# Side-chain substitutions in a nanobody against a streptococcal GNAT family acetyltransferase

Target sequence: MKISQFSKHYQVRKLADADLEQVLVLYQTNPLYFEHFPPLPSLESLANDLVDCPPGKELSDKYFLGFWDKERLVAILDLIDGYPTEDTAYIGLFMVDSRLAGQGLGSKVIAELLSRLATHFKKVRLGYVESNPQASHFWSKVGFCPTGEVKELAGKTIVIAEYALDEY

Starting nanobody (VHH): QLQLVESGGGLVQAGGSLRLSCTASGSTGSMGWFRQGPGKEREFVAYIGRLGTDTYYADSVKGRFTISRDNAKNTLYLQMNSLKSEDTAVYYCAAIGSIGNYYFDVWGKGTRVTVSS

Backbone model:
């Protein structure tokens, strides 16, 4: 995958240890995201996020990306190539600097991403906390549909949702 | 398909210690321990990141339980000290399906721990 093609407006590149202080600042603009799963984010937990993969995947399958406006980190995406199946892209995290929210930035970024992923995958899959109204509203708005599968995390229900990609 | 197998459960007196193990059939990312007591819902116990340094514990076990892992052996551990009767449960090993820890996708069958007074 050519990650530079994921956005027409932002520079897209893999995040590294040198970026983690800016990543932490962006995480802190989204406190509701962490309300449902302690601990609060730290440089140590972010260092783990750089390398964490689902079962059976390796770091070479992982795209932990920053979307940059010059030197300003605007959004973060964690994308796994081929999970749980080879024809599926998995979104582990998508987060926008909330100080830039309210302009449809997140929806525009996801729409461009989905268009680009359609040349490589048949579907995109993710999970969100059922009791998080911001997450459920956002993913529904951009076209993700619950599959009927649910998972458990620390007493919370996780809704599994997918987006079917067109092959053209 | 990834398989997780727990071991090390048993009967132990209150105040005692027990060490649980979970062997994975392949490499895994972040992992956790959960437990289900009699008549209760499954509850979170402890979490460890892939690197083995990022850990988190439920308040009910902080200071008594220690989670660790040996990635060369694909094995997760739970050292349980100062056990109480309320720690009686079936303990489950789990591996996350993605980063961000919104759900655990792969589960073991569990190992029983009984704490007698």
């Amino acid at each position: 995958m050519k990650i530079s093609q994921f956005s027409k407006h932002y520079q897209v590149r893999k995040l590294a240890d040198a970026d983690l202080e800016q990543v932490l600042v962006l995480y802190q603009t989204n406190p509701l995201y962490f309300e449902h799963f302690p601990p609060l984010p730290s440089l140590e937990s972010l260092a783990n996020d750089l390398v964490d993969c689902p079962p059976g995947k390796e770091l070479s399958d992982k795209y932990f990306l920053g979307f940059w406006d010059k030197e300003r980190l605007v959004a973060i995406l964690d994308l796994i190539d081929g999970y749980p199946t080879e024809d599926t892209a998995y979104i582990g995290l998508f987060m926008v600097d909330s100080r830039l929210a309210g302009q449809g930035l997140g929806s525009k970024v996801i729409a461009e991403l989905l268009s680009r992923l359609a040349t490589h995958f048949k579907k995109v899959r993710l999970g969100y906390v059922e009791s998080n109204p911001q997450a459920s509203h956002f993913w529904s708005k951009v076209g993700f549909c619950p599959t009927g599968e649910v998972k458990e995390l620390a007493g919370k229900t996780i809704v599994i949702a997918e987006y079917a990609l067109d092959e053209y | 398909q990834l398989q997780l197998v727990e071991s090390g459960g048993g009967l132990v007196q209150a105040g005692g210690s027990l060490r649980l193990s979970c062997t994975a059939s392949g490499s895994t990312g972040s992992m956790g321990w959960f437990r289900q007591g009699p008549g209760k819902e499954r509850e979170f116990v402890a979490y460890i990141g892939r690197l083995g340094t990022d850990t988190y514990y439920a308040d009910s076990v902080k200071g008594r339980f220690t989670i660790s892992r040996d990635n060369a052996k694909n094995t997760l551990y739970l050292q349980m000290n100062s056990l109480k009767s309320e720690d009686t449960a079936v303990y489950y090993c789990a591996a996350i399906g993605s980063i961000g820890n919104y759900y655990f996708d792969v589960w073991g069958k569990g190992t029983r721990v009984t704490v007698s007074s």

Numbering is sequential along each chain and follows no antibody scheme. All structures and effects on binding are computed predictions, with no experimental measurement behind them.

## The site

In the starting model, the binder's first two variable loops, CDR1 and CDR2, meet a target helix and the loop that follows it. Binder Ser30 hydrogen-bonds to target Asn48 and Asp52. Binder Arg50 and Leu51 bond to Asn48 through their backbones and lie against target Val51. Nearby, binder Asp54 meets target Ser45, and binder Tyr56 rests on target Pro38 and Pro39.

Binder Leu2, Ala95 and Val106 gather around target Pro55. The third loop, CDR3, reaches the target's strands, placing Tyr102 against target Val129 and Tyr103 against target Tyr90 and Ile158.

Each trial is compared with its parent, the best design up to that point.

## Trial 1: G49S

With G49S, in CDR2, computed binding goes down. Binder Gly49 only grazes target Asn48, yet the serine variant has no reliable placement on the target. The next two binder residues bond to Asn48 through their backbones, so even a small side chain may disturb that close approach. The starting design remains the parent.

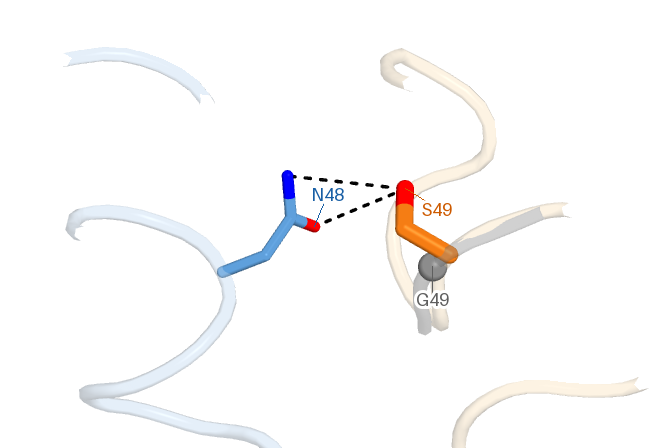
G49S beside target Asn48, with the old side chain in gray, the new one in orange and the target in blue. Each close-up shows one of several predicted models, with close polar atoms joined by dashes; some don't hold up in repeat predictions, and the text doesn't count them.

## Trial 2: S98E

S98E, in CDR3, is expected to hurt. Ser98 has no consistent partner, and the glutamate only brushes target Asp49 and Asp52. Repulsion among these carboxylates is a plausible cost, and a new hydrogen bond from binder Arg50 to the backbone of target Val51 does not make up for it. The substitution is dropped.

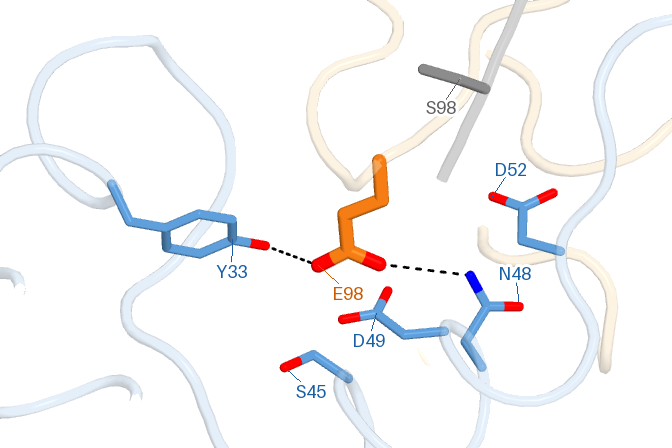
S98E near target Asp49 and Asp52, with the old binder superimposed on the new pose.

## Trial 3: L51K and I99L

Together, L51K and I99L are predicted to be tolerated, with no clear gain. Binder Lys51 still lies against target Val51, as its long hydrocarbon stem allows, but loses the backbone bond to target Asn48. Binder Arg50 gains a bond to the Val51 backbone. Position 99 trades a glancing contact with target Asp49 for packing against Pro38. These changes may offset each other, and neither substitution is kept.

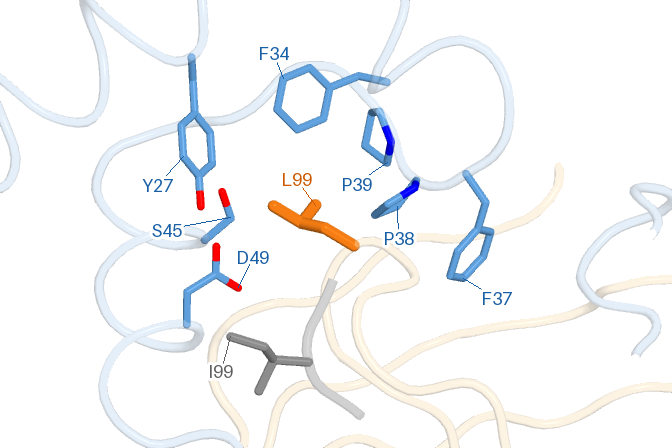
I99L near target Phe37, Pro38 and Asp49, with the old binder overlaid on the new pose.

## Trial 4: S27R

S27R, in CDR1, leaves computed binding about the same. Ser27 skims target Gly56 and Glu58, whereas arginine forms a salt bridge with Glu58. Binder Asn101 also gains a hydrogen bond to target Asp78. New polar contacts can bring little benefit, perhaps here because shedding water and immobilizing a flexible side chain cost as much as the contacts return. The parent stays.

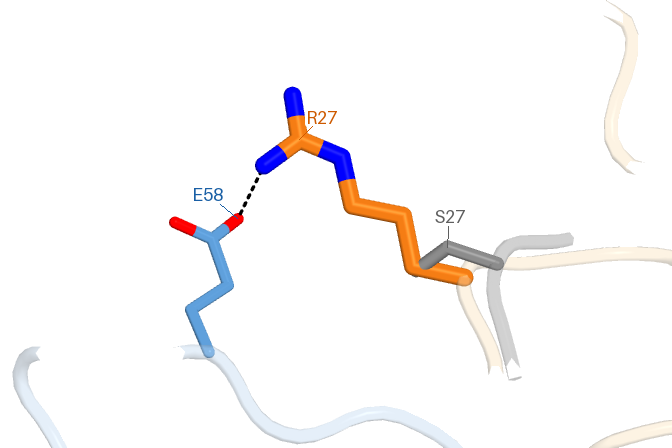
S27R beside target Glu58.

## Trial 5: G49L

G49L makes the modelled interface deteriorate sharply. In place of glycine's light contact with target Asn48, there is no dependable binding arrangement at all. Leucine fares worse than serine at this position, which suggests that there is little room beside the target helix. Gly49 is retained.

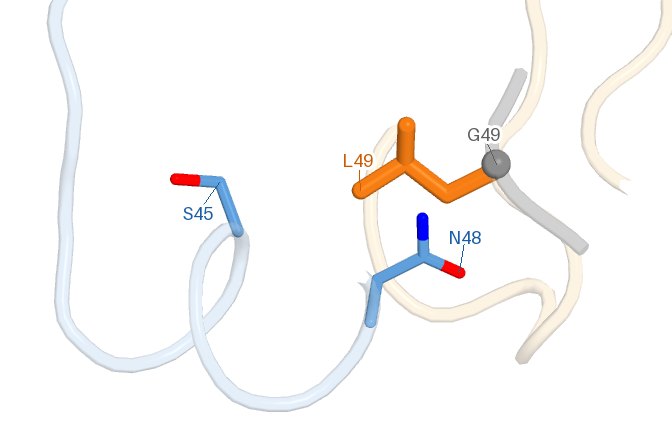
G49L with target Ser45 and Asn48.

## Trial 6: G29N and Y102I

The pair G29N and Y102I is predicted to be severely damaging. In the parent, Gly29 lightly touches target Asp52 and Cys53, and Tyr102 rests on target Val129. The variant cannot be placed with confidence. Asparagine may crowd CDR1, or isoleucine may be a poor substitute for the aromatic ring, but the effects cannot be separated. Both substitutions are discarded.

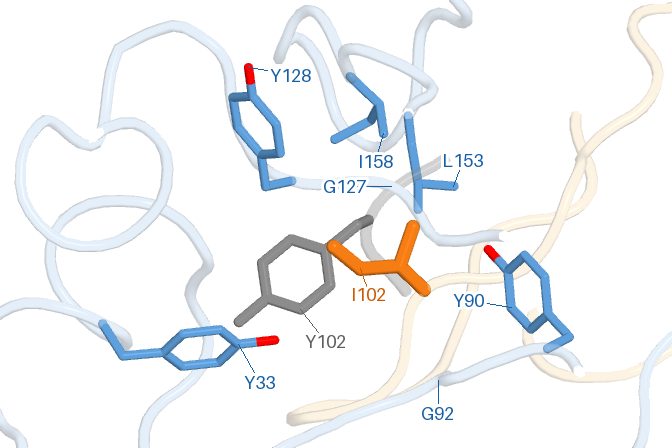
Y102I among target Tyr90, Gly92, Gly127 and Tyr128.

## Trial 7: S98I and Y103D

When S98I is combined with Y103D, computed binding goes down steeply. Ser98 has no steady contact to lose, but Tyr103 lies against target Tyr90 and Ile158, and the variant finds no convincing pose. A short, charged aspartate seems ill suited to that largely nonpolar patch, although the branched isoleucine could also disturb CDR3. The parent is unchanged.

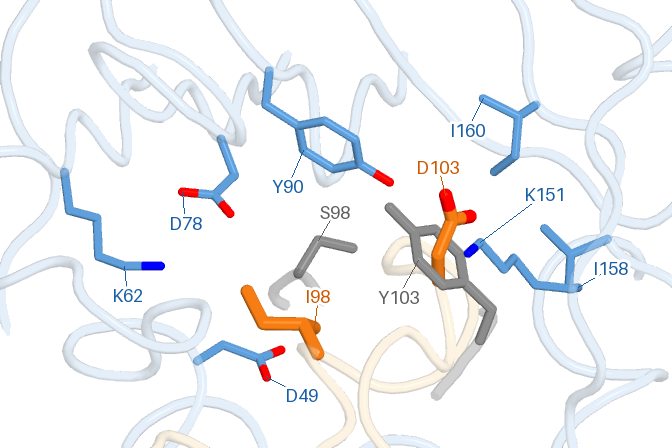
Y103D and S98I near target Asp49, Tyr90 and Ile158, with the variant superimposed on the earlier design's pose.

## Trial 8: N101L

N101L, in CDR3, is expected neither to help nor to hurt. Asn101 has no regular partner, while leucine reaches target Asp49, Asp78 and Leu93. Binder Ser27 also gains a backbone bond with target Gly56, and binder Tyr102 and Phe104 meet target Gly127 and Ile158, respectively. The added contacts do not explain the flat result, though covering two carboxylates with hydrocarbon may carry a cost. Leucine is not adopted.

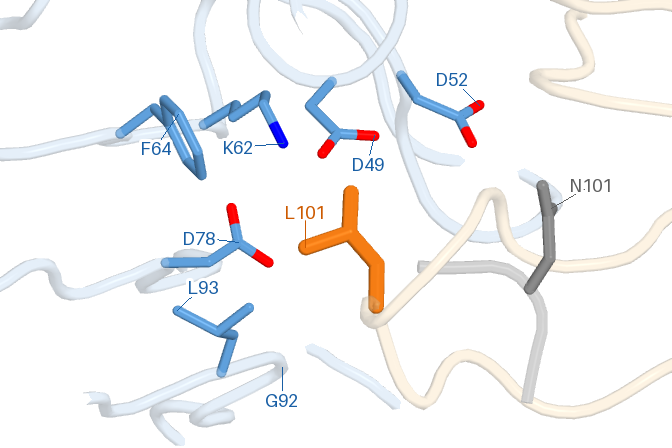
N101L near target Asp49, Asp78 and Leu93, with the old binder overlaid on the new pose.

## Trial 9: R50F and L51F

With R50F and L51F, the modelled interface deteriorates. Both original residues contact target Val51 and bond to Asn48 through their backbones, and Arg50 also lies against target Asp52. The variant's position is uncertain. Two rigid rings may fit this turn poorly, or the positive charge near Asp52 may be missed. Neither substitution goes forward.

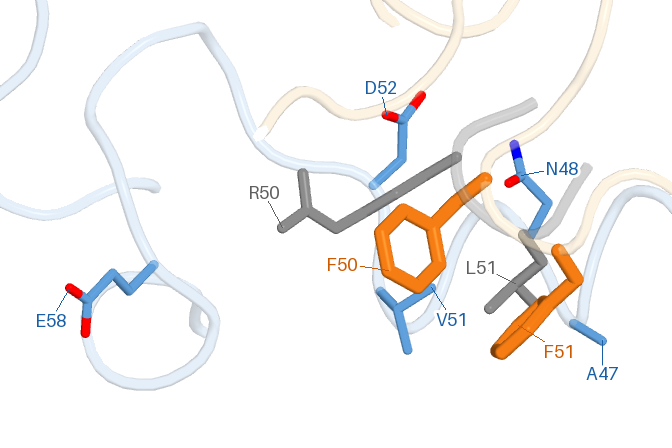
R50F and L51F beside target Asn48, Val51 and Asp52.

## Trial 10: S30N

S30N, in CDR1, is predicted to be highly damaging. Ser30 hydrogen-bonds to target Asn48 and Asp52, with a further bond from its backbone to Asp52. Asparagine is also polar, yet it yields no trustworthy pose. The site probably depends on the short reach and particular geometry of the serine hydroxyl, so polarity alone is insufficient. Serine stays.

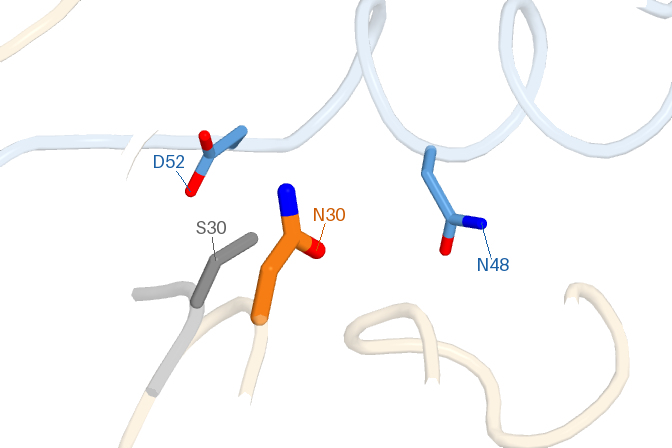
S30N with target Asn48 and Asp52.

## Trial 11: G29R and Y56L

Pairing G29R with Y56L sends computed binding far down. The parent has Gly29 close to target Asp52 and Cys53, and Tyr56 against target Pro38 and Pro39, while the variant has no well-defined placement. Aromatic faces pack well on proline rings, which leucine may fail to reproduce. Arginine could equally obstruct CDR1. The pair is rejected.

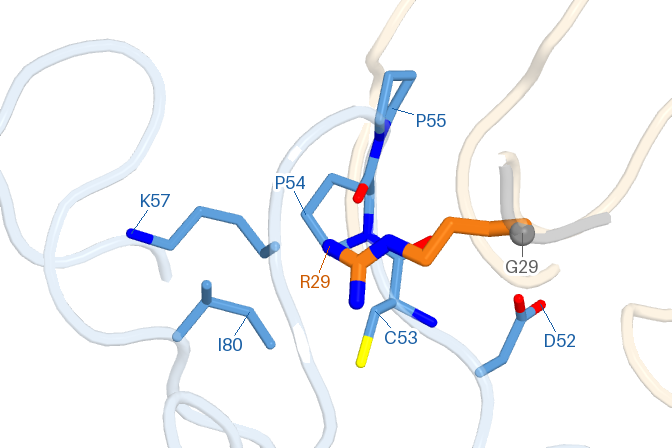
G29R near target Asp52, Cys53 and Pro54, with the variant overlaid on the earlier design's pose.

## Trial 12: Y103Q

Y103Q is predicted to be tolerated, leaving the design about level with its parent. Glutamine keeps the packing against target Ile158 and replaces ring contact with target Tyr90 by a hydrogen bond. An aromatic ring therefore seems dispensable here if a neutral side chain can still reach both partners. With no gain, the parent keeps tyrosine.

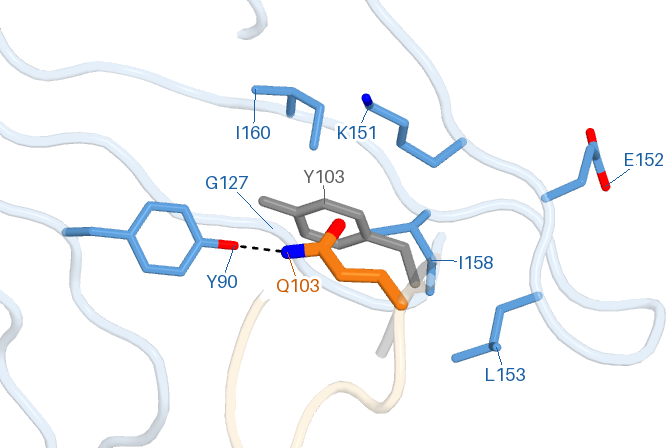
Y103Q among target Tyr90, Lys151 and Ile158.

## Trial 13: S30H

S30H is expected to hurt badly. Serine's hydrogen bonds to target Asn48 and Asp52 give way to a complex that cannot be modelled reliably. Histidine, like asparagine, can donate and accept hydrogen bonds but needs more room, which strengthens the inference that size matters at position 30. The substitution is dropped.

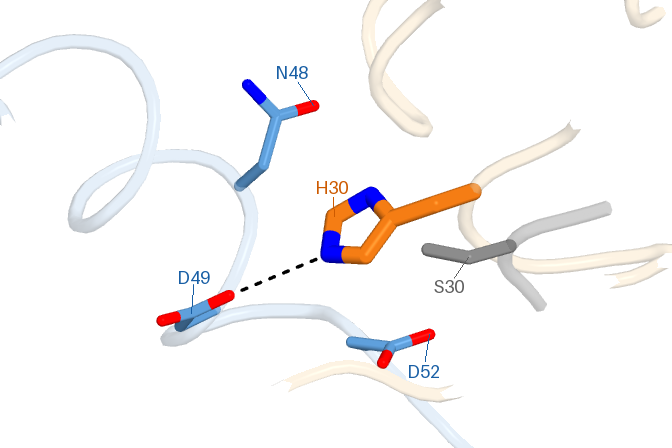
S30H beside target Asn48, Asp49 and Asp52.

## Trial 14: G29Y and Y56V

Under G29Y and Y56V, the modelled interface deteriorates. No clear pose replaces the parent's, in which Gly29 skirts target Asp52 and Cys53 and Tyr56 covers target Pro38 and Pro39. Added bulk at 29 and a lost ring at 56 are both plausible causes, and this trial does not distinguish them. The starting design is still the parent.

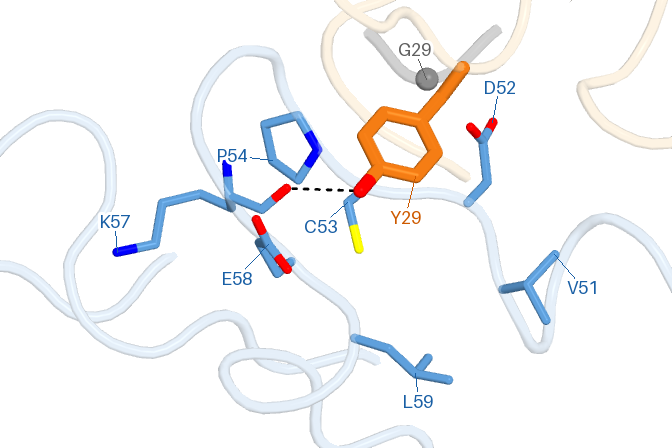
G29Y near target Asp52, Cys53, Pro54 and Glu58.

## Trial 15: D54M

With D54M, in CDR2, computed binding goes up. Asp54 contacts only target Ser45, whereas methionine extends along the target helix over Glu44, Ser45 and Asn48. Binder Tyr102 also gains contact with target Gly92. The longer, neutral side chain probably offers broader packing while removing a negative charge near Glu44. This variant becomes the parent.

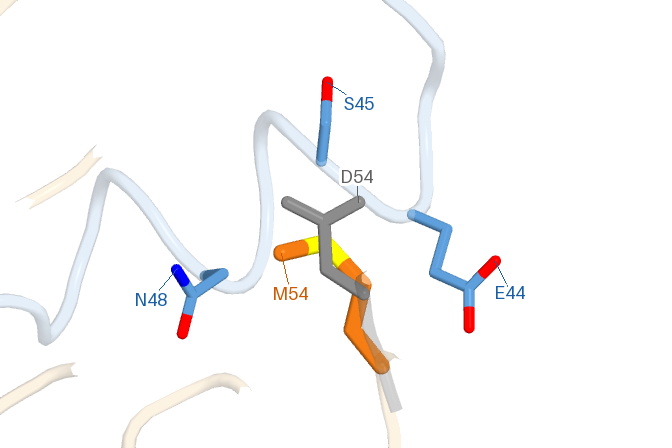
D54M with target Glu44, Ser45 and Asn48.

## Trial 16: M54Y and G100Y

Adding M54Y and G100Y to the new parent is predicted to be advantageous. Tyr54 covers the same helix residues as methionine. In CDR3, Gly100 only grazes target Tyr33 and Leu153, while Tyr100 lies against target Leu93 and forms a backbone-to-backbone hydrogen bond with target Gly92.

The pose also shifts. Binder Ser98 gives up a backbone bond to target Asp52 and bonds to the backbone of Gly92. Binder Ile99 leaves target Phe37 for Asp49 and Asp52, and binder Ala95 loses target Pro55. Closer engagement of the target strand may explain the gain, but neither substitution can be credited alone. Both are kept.

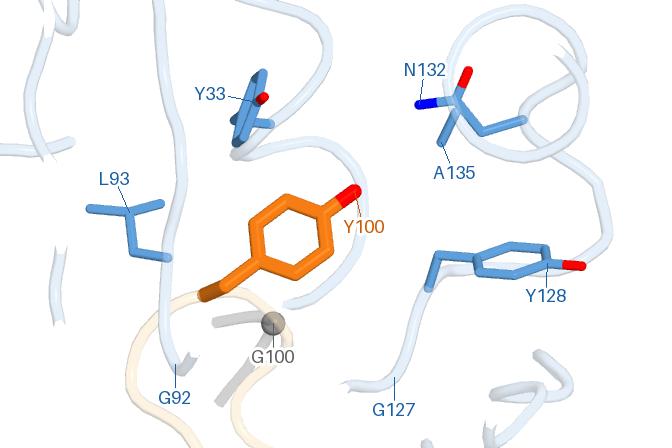
G100Y near target Tyr33, Gly92 and Leu93, with the old binder superimposed on the new pose.

## The resulting design

The best design overall carries D54Y and G100Y relative to the start. Its computed binding is far better than that of the starting nanobody, although the modelled interface is only moderately certain.

Final sequence: QLQLVESGGGLVQAGGSLRLSCTASGSTGSMGWFRQGPGKEREFVAYIGRLGTYTYYADSVKGRFTISRDNAKNTLYLQMNSLKSEDTAVYYCAAIGSIYNYYFDVWGKGTRVTVSS

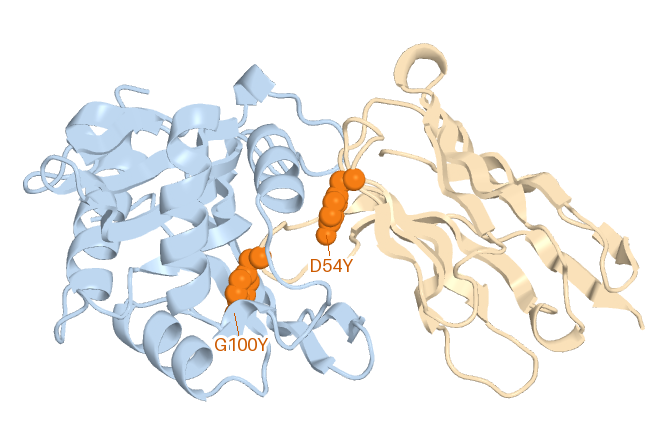
The whole final complex, with the target in pale blue, the binder in pale orange and the D54Y and G100Y side chains as orange spheres.

## What this target wants from a binder

Around target Asn48 and Asp52, the predictions favor small binder residues: serine at 30 for its hydrogen bonds, and glycine at 49. Binder Arg50 and Leu51 supply packing against target Val51. At binder position 54, a larger neutral side chain, methionine or tyrosine, suits the helix surface from Glu44 to Asn48.

Along the target strands, the favored model places binder Tyr100 at Gly92 and Leu93, supported by binder Ser98 and Ile99. Binder position 103 contacts target Tyr90 and Ile158, and tolerates glutamine as well as tyrosine in the starting design. The final model also has binder Phe44, Tyr47 and Tyr102 around target Phe37, binder Leu2 and Val106 on target Pro55, and a salt bridge from binder Asp105 to target Lys151, although no trial isolates these contacts.

The predictions argue against enlarging binder positions 30 or 49, putting glutamate at 98 near the target's aspartates, or placing phenylalanine at both 50 and 51. They also favor keeping Gly29, Tyr56 and Tyr102 and avoiding aspartate at 103, with less certainty because that evidence comes only from paired substitutions.